Designing a minibinder against bacterial 2-isopropylmalate synthase

The target was a bacterial protein annotated as 2-isopropylmalate synthase, possibly a single domain of it. The site spanned a group of strands, a short helix beside them and a longer helix near the end of the chain. The binder had 65 residues in three helices. All structures and binding effects here were computed, not measured, and may be mistaken.

Target sequence: MTHRFTTTVELNGKTATGLRVPAEVIEAIGVGKKPPVRVTIGGHTYRSTVAVYSGDYMLPLSAINREAARVSAGDVVEVELEHDTAPRTVDVPDVLANALDARPGARAAFDALSYSKQLQRVLSVESAKQDETRQRRIQAIVDELSA

Starting binder sequence: EETFEEIFAREEAEELMEEEKQEAKKRGEIDNLEEQKEKVVEKFEKEYGEESAKLFKKILYEMFE

The two are predicted to dock like this:
Amino acid sequence: MTHRFTTTVELNGKTATGLRVPAEVIEAIGVGKKPPVRVTIGGHTYRSTVAVYSGDYMLPLSAINREAARVSAGDVVEVELEHDTAPRTVDVPDVLANALDARPGARAAFDALSYSKQLQRVLSVESAKQDETRQRRIQAIVDELSA
Amino acid sequence: EETFEEIFAREEAEELMEEEKQEAKKRGEIDNLEEQKEKVVEKFEKEYGEESAKLFKKILYEMFE
């Protein structure tokens, strides 16, 4: 179900832009105070998680998404929210995926990591310039997640 | 309680690191993780200034240690 409301792009401090979400919208989504959501502004859709800040509901609005939506702090915008039920996934290179799949429980442990921790491990593997280094990093990741 | 600047920095860090990953692939470059983090901090600093970049760098390095 898509929830639509109008809000102003707020600037918190010097850098942090965000969208204030009415409490009625959070209640209508009905999955807690910090729902994962798909956010649509100006025809641009991105994924985020509602934050509770100073007793209110806020969505961070990164510079990348601000640029894509063509909005700035102070703009009045129409926002469409949907509950995001799909897991956010990292593209796992085949060499790492195969190693995770070969060790019982390792892929599940990898999938349970936060998105940033998944991305970090993928970046570590992909940045290896030598096959020996890459395999060593893959093995270390698998050993960590199999313990 | 986490400040909104910290909440924003976490989402920005994920977005910028993913963007840097894709740009490095386009260039055919193989940057190590430390080089990628340095580039992302520089992008943030250029946009928001040195003072704001100090908080961002702390958050980024905690997330991608």

Each mutant was built on the running best and compared with it. Changed positions always belong to the binder.

Changing glutamate 14 to glutamine left predicted affinity about the same. The glutamate, in the first helix, had formed a salt bridge with target Arg88 and rested against Tyr115 and Ser116. Glutamine kept only the Tyr115 contact, which suggested that the salt bridge was dispensable. The starting design remained the running best.

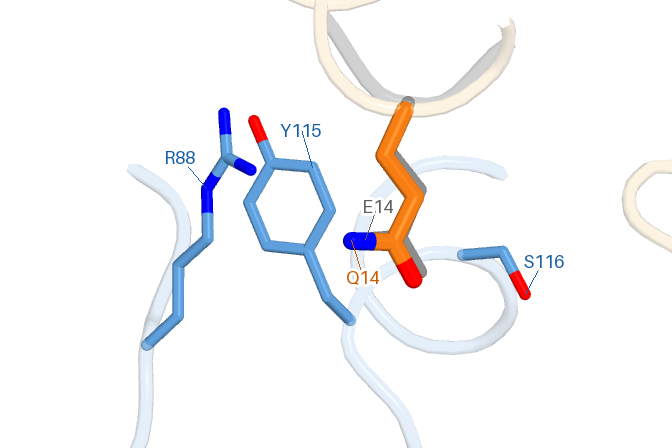
Glutamate 14 to glutamine near target Arg88, Tyr115 and Ser116, with the old side chain gray, the new one orange and target residues blue. The close-ups each come from a single predicted structure, whose polar contacts are dashed; the text follows the consensus of the predictions, so the two can differ.

Lysine 25 to tyrosine with leucine 33 to aspartate was expected to hurt. Binder Lys25 had paired with target Glu126, and Leu33, in the second helix, had lain against target Leu123. The mutant could not be placed reliably. Losing a charge pair or putting a charge beside a leucine could each have been responsible.

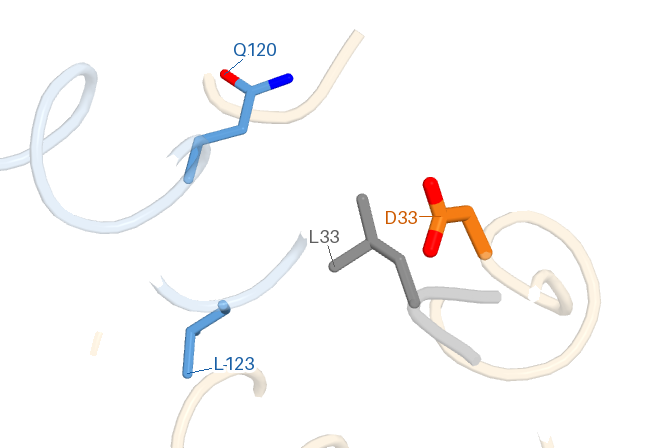
Leucine 33 to aspartate near target Gln120 and Leu123.

Predicted affinity fell when glutamate 5 to lysine was combined with leucine 33 to methionine. The glutamate had hydrogen bonded to the backbone of target Lys14 and touched Ala16. A lysine there might have been repelled by Lys14, while methionine offered target Leu123 a more flexible partner, but the binding mode was too uncertain to tell.

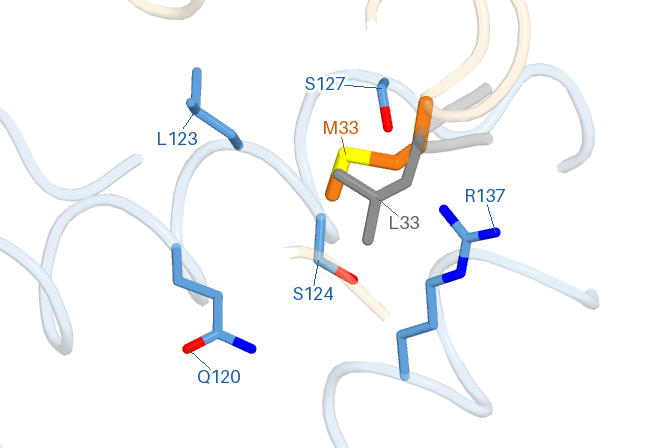
Leucine 33 to methionine near target Gln120, Leu123, Ser124 and Ser127.

Isoleucine 7 to phenylalanine with leucine 33 to phenylalanine was computed to be unfavorable. The isoleucine had sat on target Ala51 and Pro60 in the strands. No dependable complex emerged, and either ring may have been too bulky for the space it inherited.

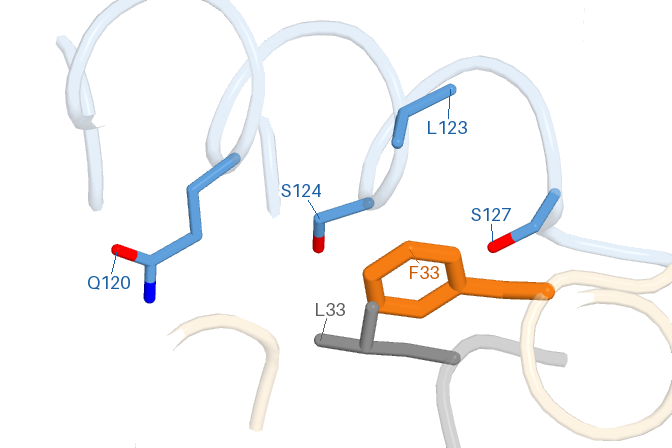
Leucine 33 to phenylalanine near target Gln120, Leu123, Ser124 and Ser127.

With glutamate 2 to tryptophan and phenylalanine 4 to valine, predicted affinity fell sharply. Binder Glu2 had only grazed target Tyr53, whereas Phe4 had nestled among target Asn12, Ala16, Gly18, Tyr53, Met58 and Pro60. The mutant found no clear position. A valine too small for that pocket was the likelier cause, though it was not tested alone.

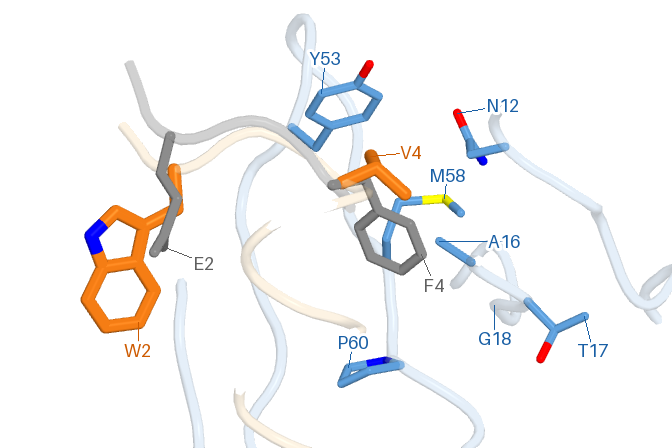
Phenylalanine 4 to valine and glutamate 2 to tryptophan, overlaid on the earlier pose near target Ala16, Tyr53, Met58 and Pro60.

Tyrosine 48 to histidine together with methionine 63 to isoleucine was expected to hurt. The tyrosine had touched target Thr15 and hydrogen bonded to Arg66, and the methionine, in the third helix, had leaned on target Ser116. Both replacements had less reach, which may explain why the placement became uncertain.

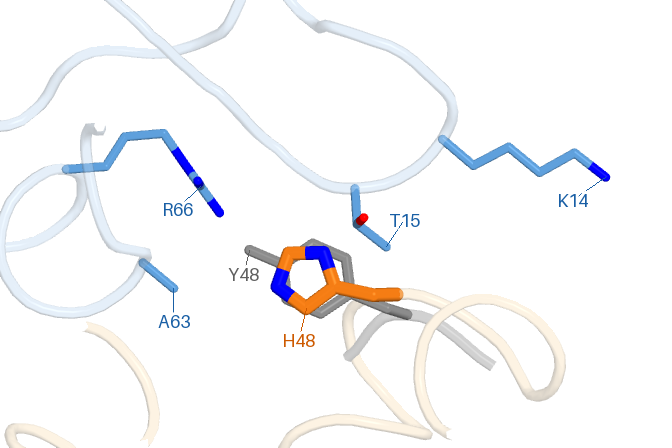
Tyrosine 48 to histidine near target Lys14, Thr15, Ala63 and Arg66.

Glutamate 47 to lysine raised predicted affinity and was carried forward. This second-helix position traded a salt bridge with target Arg66 for contact with Ala63, leaving two positive charges close together. The local contacts did not readily explain the gain. Elsewhere, binder Phe4 reached target Thr17 and binder Gln36 reached Leu123, while contacts with target Ser62 and Ile64 were lost.

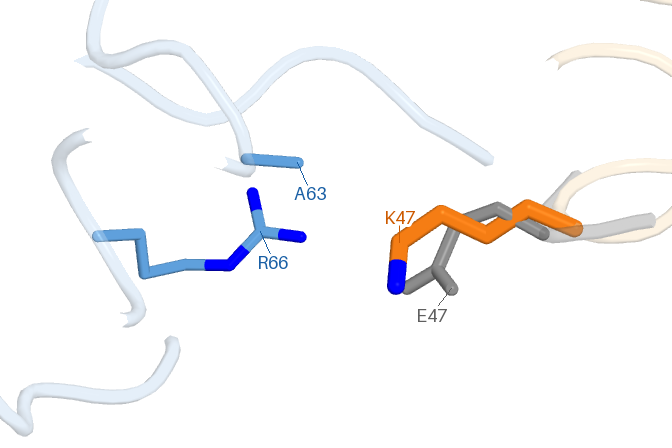
Glutamate 47 to lysine near target Ala63 and Arg66.

Asparagine 32 to aspartate with leucine 33 to proline was computed to be favorable and became the running best. Position 32 brushed target Ser127 both before and after. The leucine had by now only skimmed target Gln120 and Leu123, but proline settled against both and against Ser124. Proline suits the start of a helix, and a preceding aspartate can cap it, so the pair may have steadied this corner together.

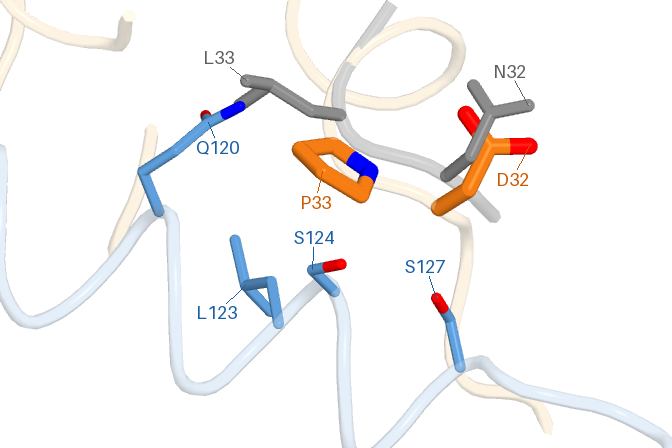
Leucine 33 to proline and asparagine 32 to aspartate near target Gln120, Leu123, Ser124 and Ser127.

Glutamate 19 to aspartate with aspartate 31 to serine was expected to hurt badly. Binder Glu19 had lain against target Ile64, and the loop residue Asp31 had been at the edge of target Leu123 and Ser127. The resulting pose was unreliable. Aspartate is shorter than glutamate and poorer in helices, though the serine could also have disturbed the loop.

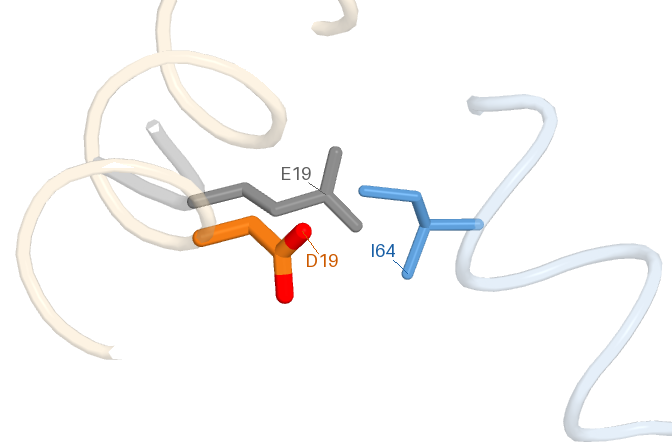
Glutamate 19 to aspartate near target Ile64.

A large fall in predicted affinity followed phenylalanine 4 to tryptophan with glutamate 34 to asparagine. Tryptophan stayed in the pocket and hydrogen bonded to the backbone of target Ala16, but lost contact with Pro60. Position 34 gave up a faint contact with target Gln120. The larger ring may have fitted less well, although these modest differences did not account for so large a fall.

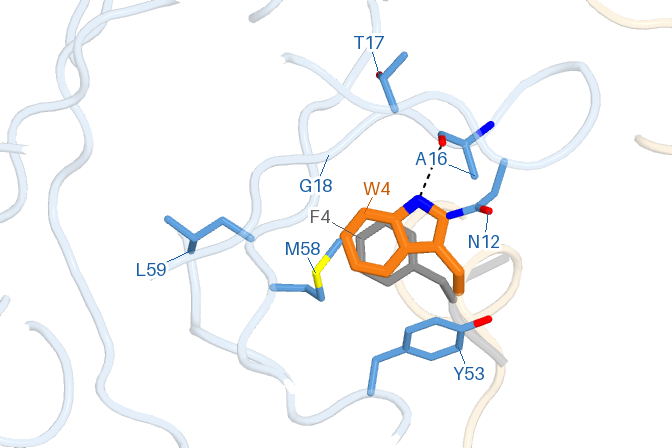
Phenylalanine 4 to tryptophan near target Asn12, Ala16, Gly18, Tyr53 and Met58.

Glutamate 2 to arginine, glutamate 15 to lysine and proline 33 to valine were together computed to be strongly unfavorable. Both glutamates had made only light contact, Glu15 near target Arg47 and Arg88, where a lysine could be repelled. Valine also removed the proline that had fitted against the target's long helix. With no trustworthy pose, the effects could not be separated.

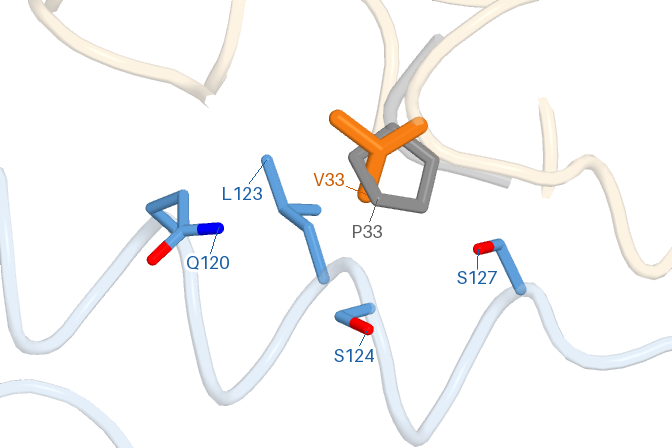
Proline 33 to valine near target Gln120, Leu123, Ser124 and Ser127.

Phenylalanine 64 to tyrosine, on its own, lowered predicted affinity sharply. This ring in the binder's tail had rested on target Ser116 and Leu119. Adding just a hydroxyl left the complex ill defined, perhaps because the spot had no room or bonding partner for a polar group.

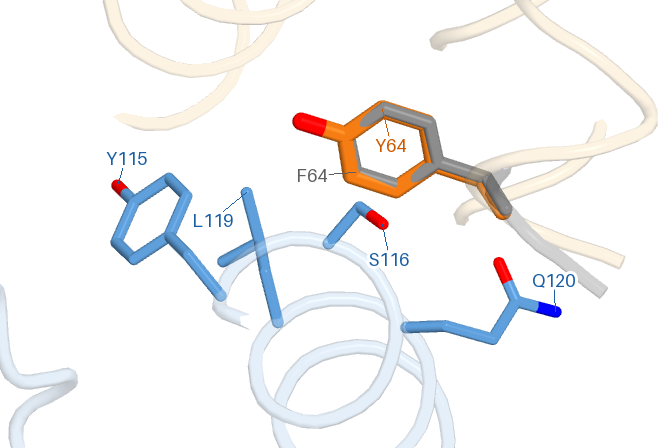
Phenylalanine 64 to tyrosine, overlaid on the earlier pose near target Tyr115, Ser116, Leu119 and Gln120.

Glutamate 65 to asparagine was expected to hurt greatly. The binder's terminal glutamate had been in loose contact with target Lys117, Gln120 and Arg121, and the mutant had no settled placement. Weaker attraction to that positive patch was possible, but such light contacts poorly explained the size of the effect.

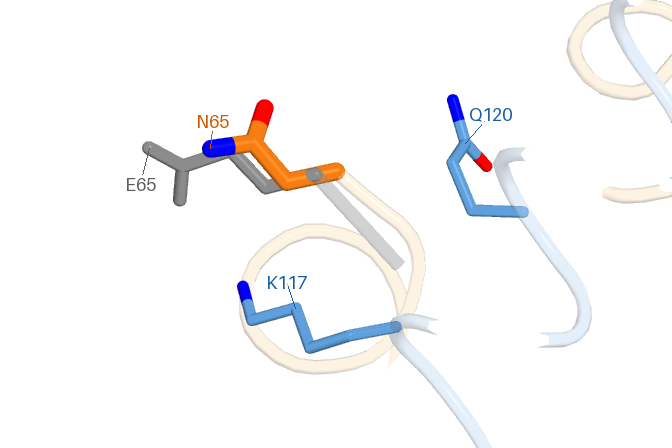
Glutamate 65 to asparagine, overlaid on the earlier pose near target Lys117 and Gln120.

Predicted affinity rose sharply with glutamate 14 to methionine and lysine 21 to tyrosine, and both were kept. Methionine replaced the salt bridge to target Arg88 with packing against it and retained Tyr115. Tyrosine kept the lysine's contacts with target Leu119 and Leu123, and both touched and hydrogen bonded to Glu126 in place of a salt bridge. More nonpolar contact probably outweighed the lost charge pairs, though neither change was tested alone.

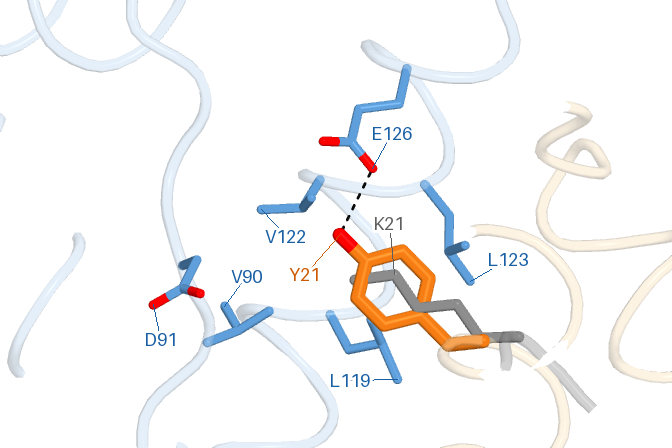
Lysine 21 to tyrosine near target Leu119, Val122, Leu123 and Glu126.

Phenylalanine 4 to lysine, phenylalanine 8 to leucine and glutamate 11 to lysine were computed to be highly unfavorable as a set. Besides putting a charge in the pocket at position 4, they removed a ring that had covered target Thr15, Ala16, Leu61 and Ser62, and a glutamate hydrogen bonded to target Ser48. The pose became doubtful, plausibly because the first helix had lost its hold on the strands.

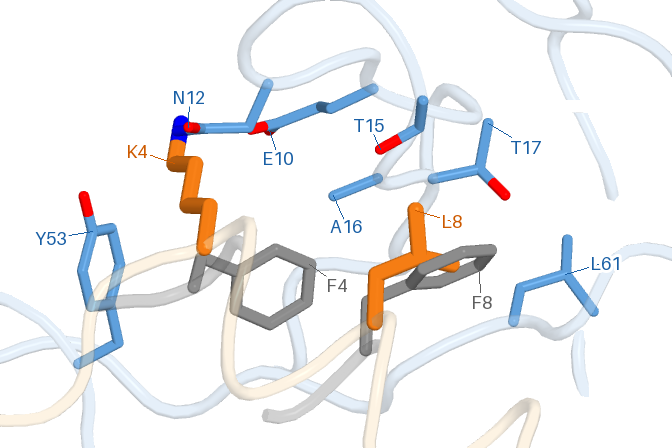
Phenylalanine 4 to lysine and phenylalanine 8 to leucine, overlaid on the earlier pose near target Asn12, Thr15, Ala16, Tyr53 and Leu61.

Glutamate 11 to histidine was computed to be about neutral and was not kept. Histidine touched target Ser48 and Pro60 without the glutamate's hydrogen bond. Binder Tyr48 gained a hydrogen bond to the backbone of target Ala63 as binder Glu12 lost one, so the shifts may have cancelled.

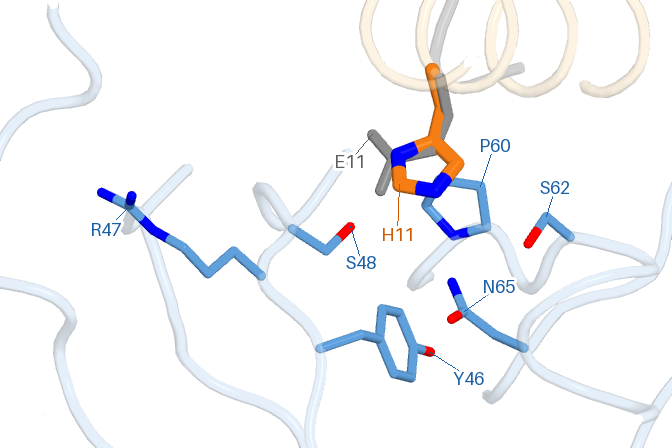
Glutamate 11 to histidine near target Tyr46, Ser48, Pro60 and Ser62.

Glutamate 11 to histidine, glutamate 19 to glutamine and glutamate 65 to asparagine together were expected to help, and gave a new running best. Histidine now lay against target Tyr46, Pro60, Leu61 and Ser62, and glutamine kept the contact with Ile64. Asparagine hydrogen bonded to target Lys117, where the glutamate had by then formed a salt bridge, and binder Lys37 gained a hydrogen bond to target Gln120. The histidine alone had been neutral and the asparagine strongly unfavorable in an earlier design, so the gain apparently depended on context or on the glutamine.

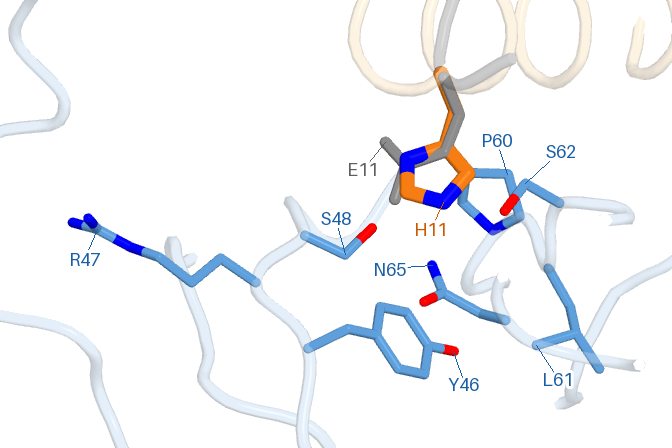
Glutamate 11 to histidine near target Tyr46, Pro60, Leu61 and Ser62.

That mutant was the best overall, with a confidently modelled interface and much higher predicted affinity than the start. It carried His11, Met14, Gln19, Tyr21, Asp32, Pro33, Lys47 and Asn65.

Final binder sequence: EETFEEIFARHEAMELMEQEYQEAKKRGEIDDPEEQKEKVVEKFEKKYGEESAKLFKKILYEMFN

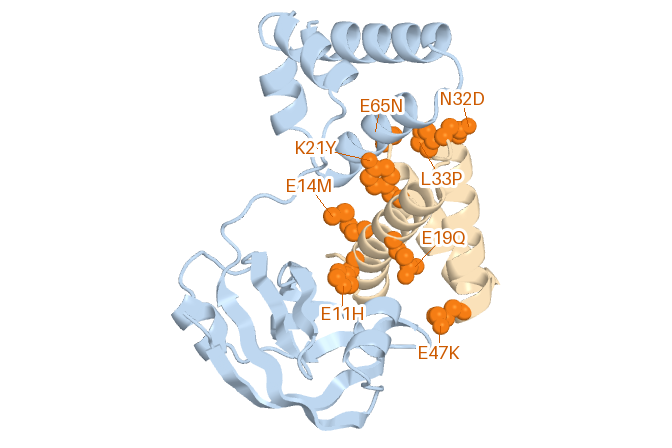
The final complex, with the target pale blue, the binder pale orange and side chains that differ from the start as orange spheres.

The predictions favored a binder that gripped both the strands and the long helix. On the strands, they favored phenylalanines at binder positions 4 and 8, isoleucine at 7 and, in combination, histidine at 11. Near the short helix, they favored glutamine at 19 against target Ile64, lysine at 47, which ended up paired with target Glu67, and tyrosine at 48. Along the long helix, they favored methionine at 14, tyrosine at 21, proline at 33 after aspartate at 32, and phenylalanine at 64.

The clearest thing to avoid was tyrosine at 64, and asparagine at 65 was favored only alongside other changes. Every mutant that replaced Phe4, or put something other than proline in place of residue 33, also had lower predicted affinity, though each carried additional changes. Overall, the predictions favored close packing over preserving the starting salt bridges.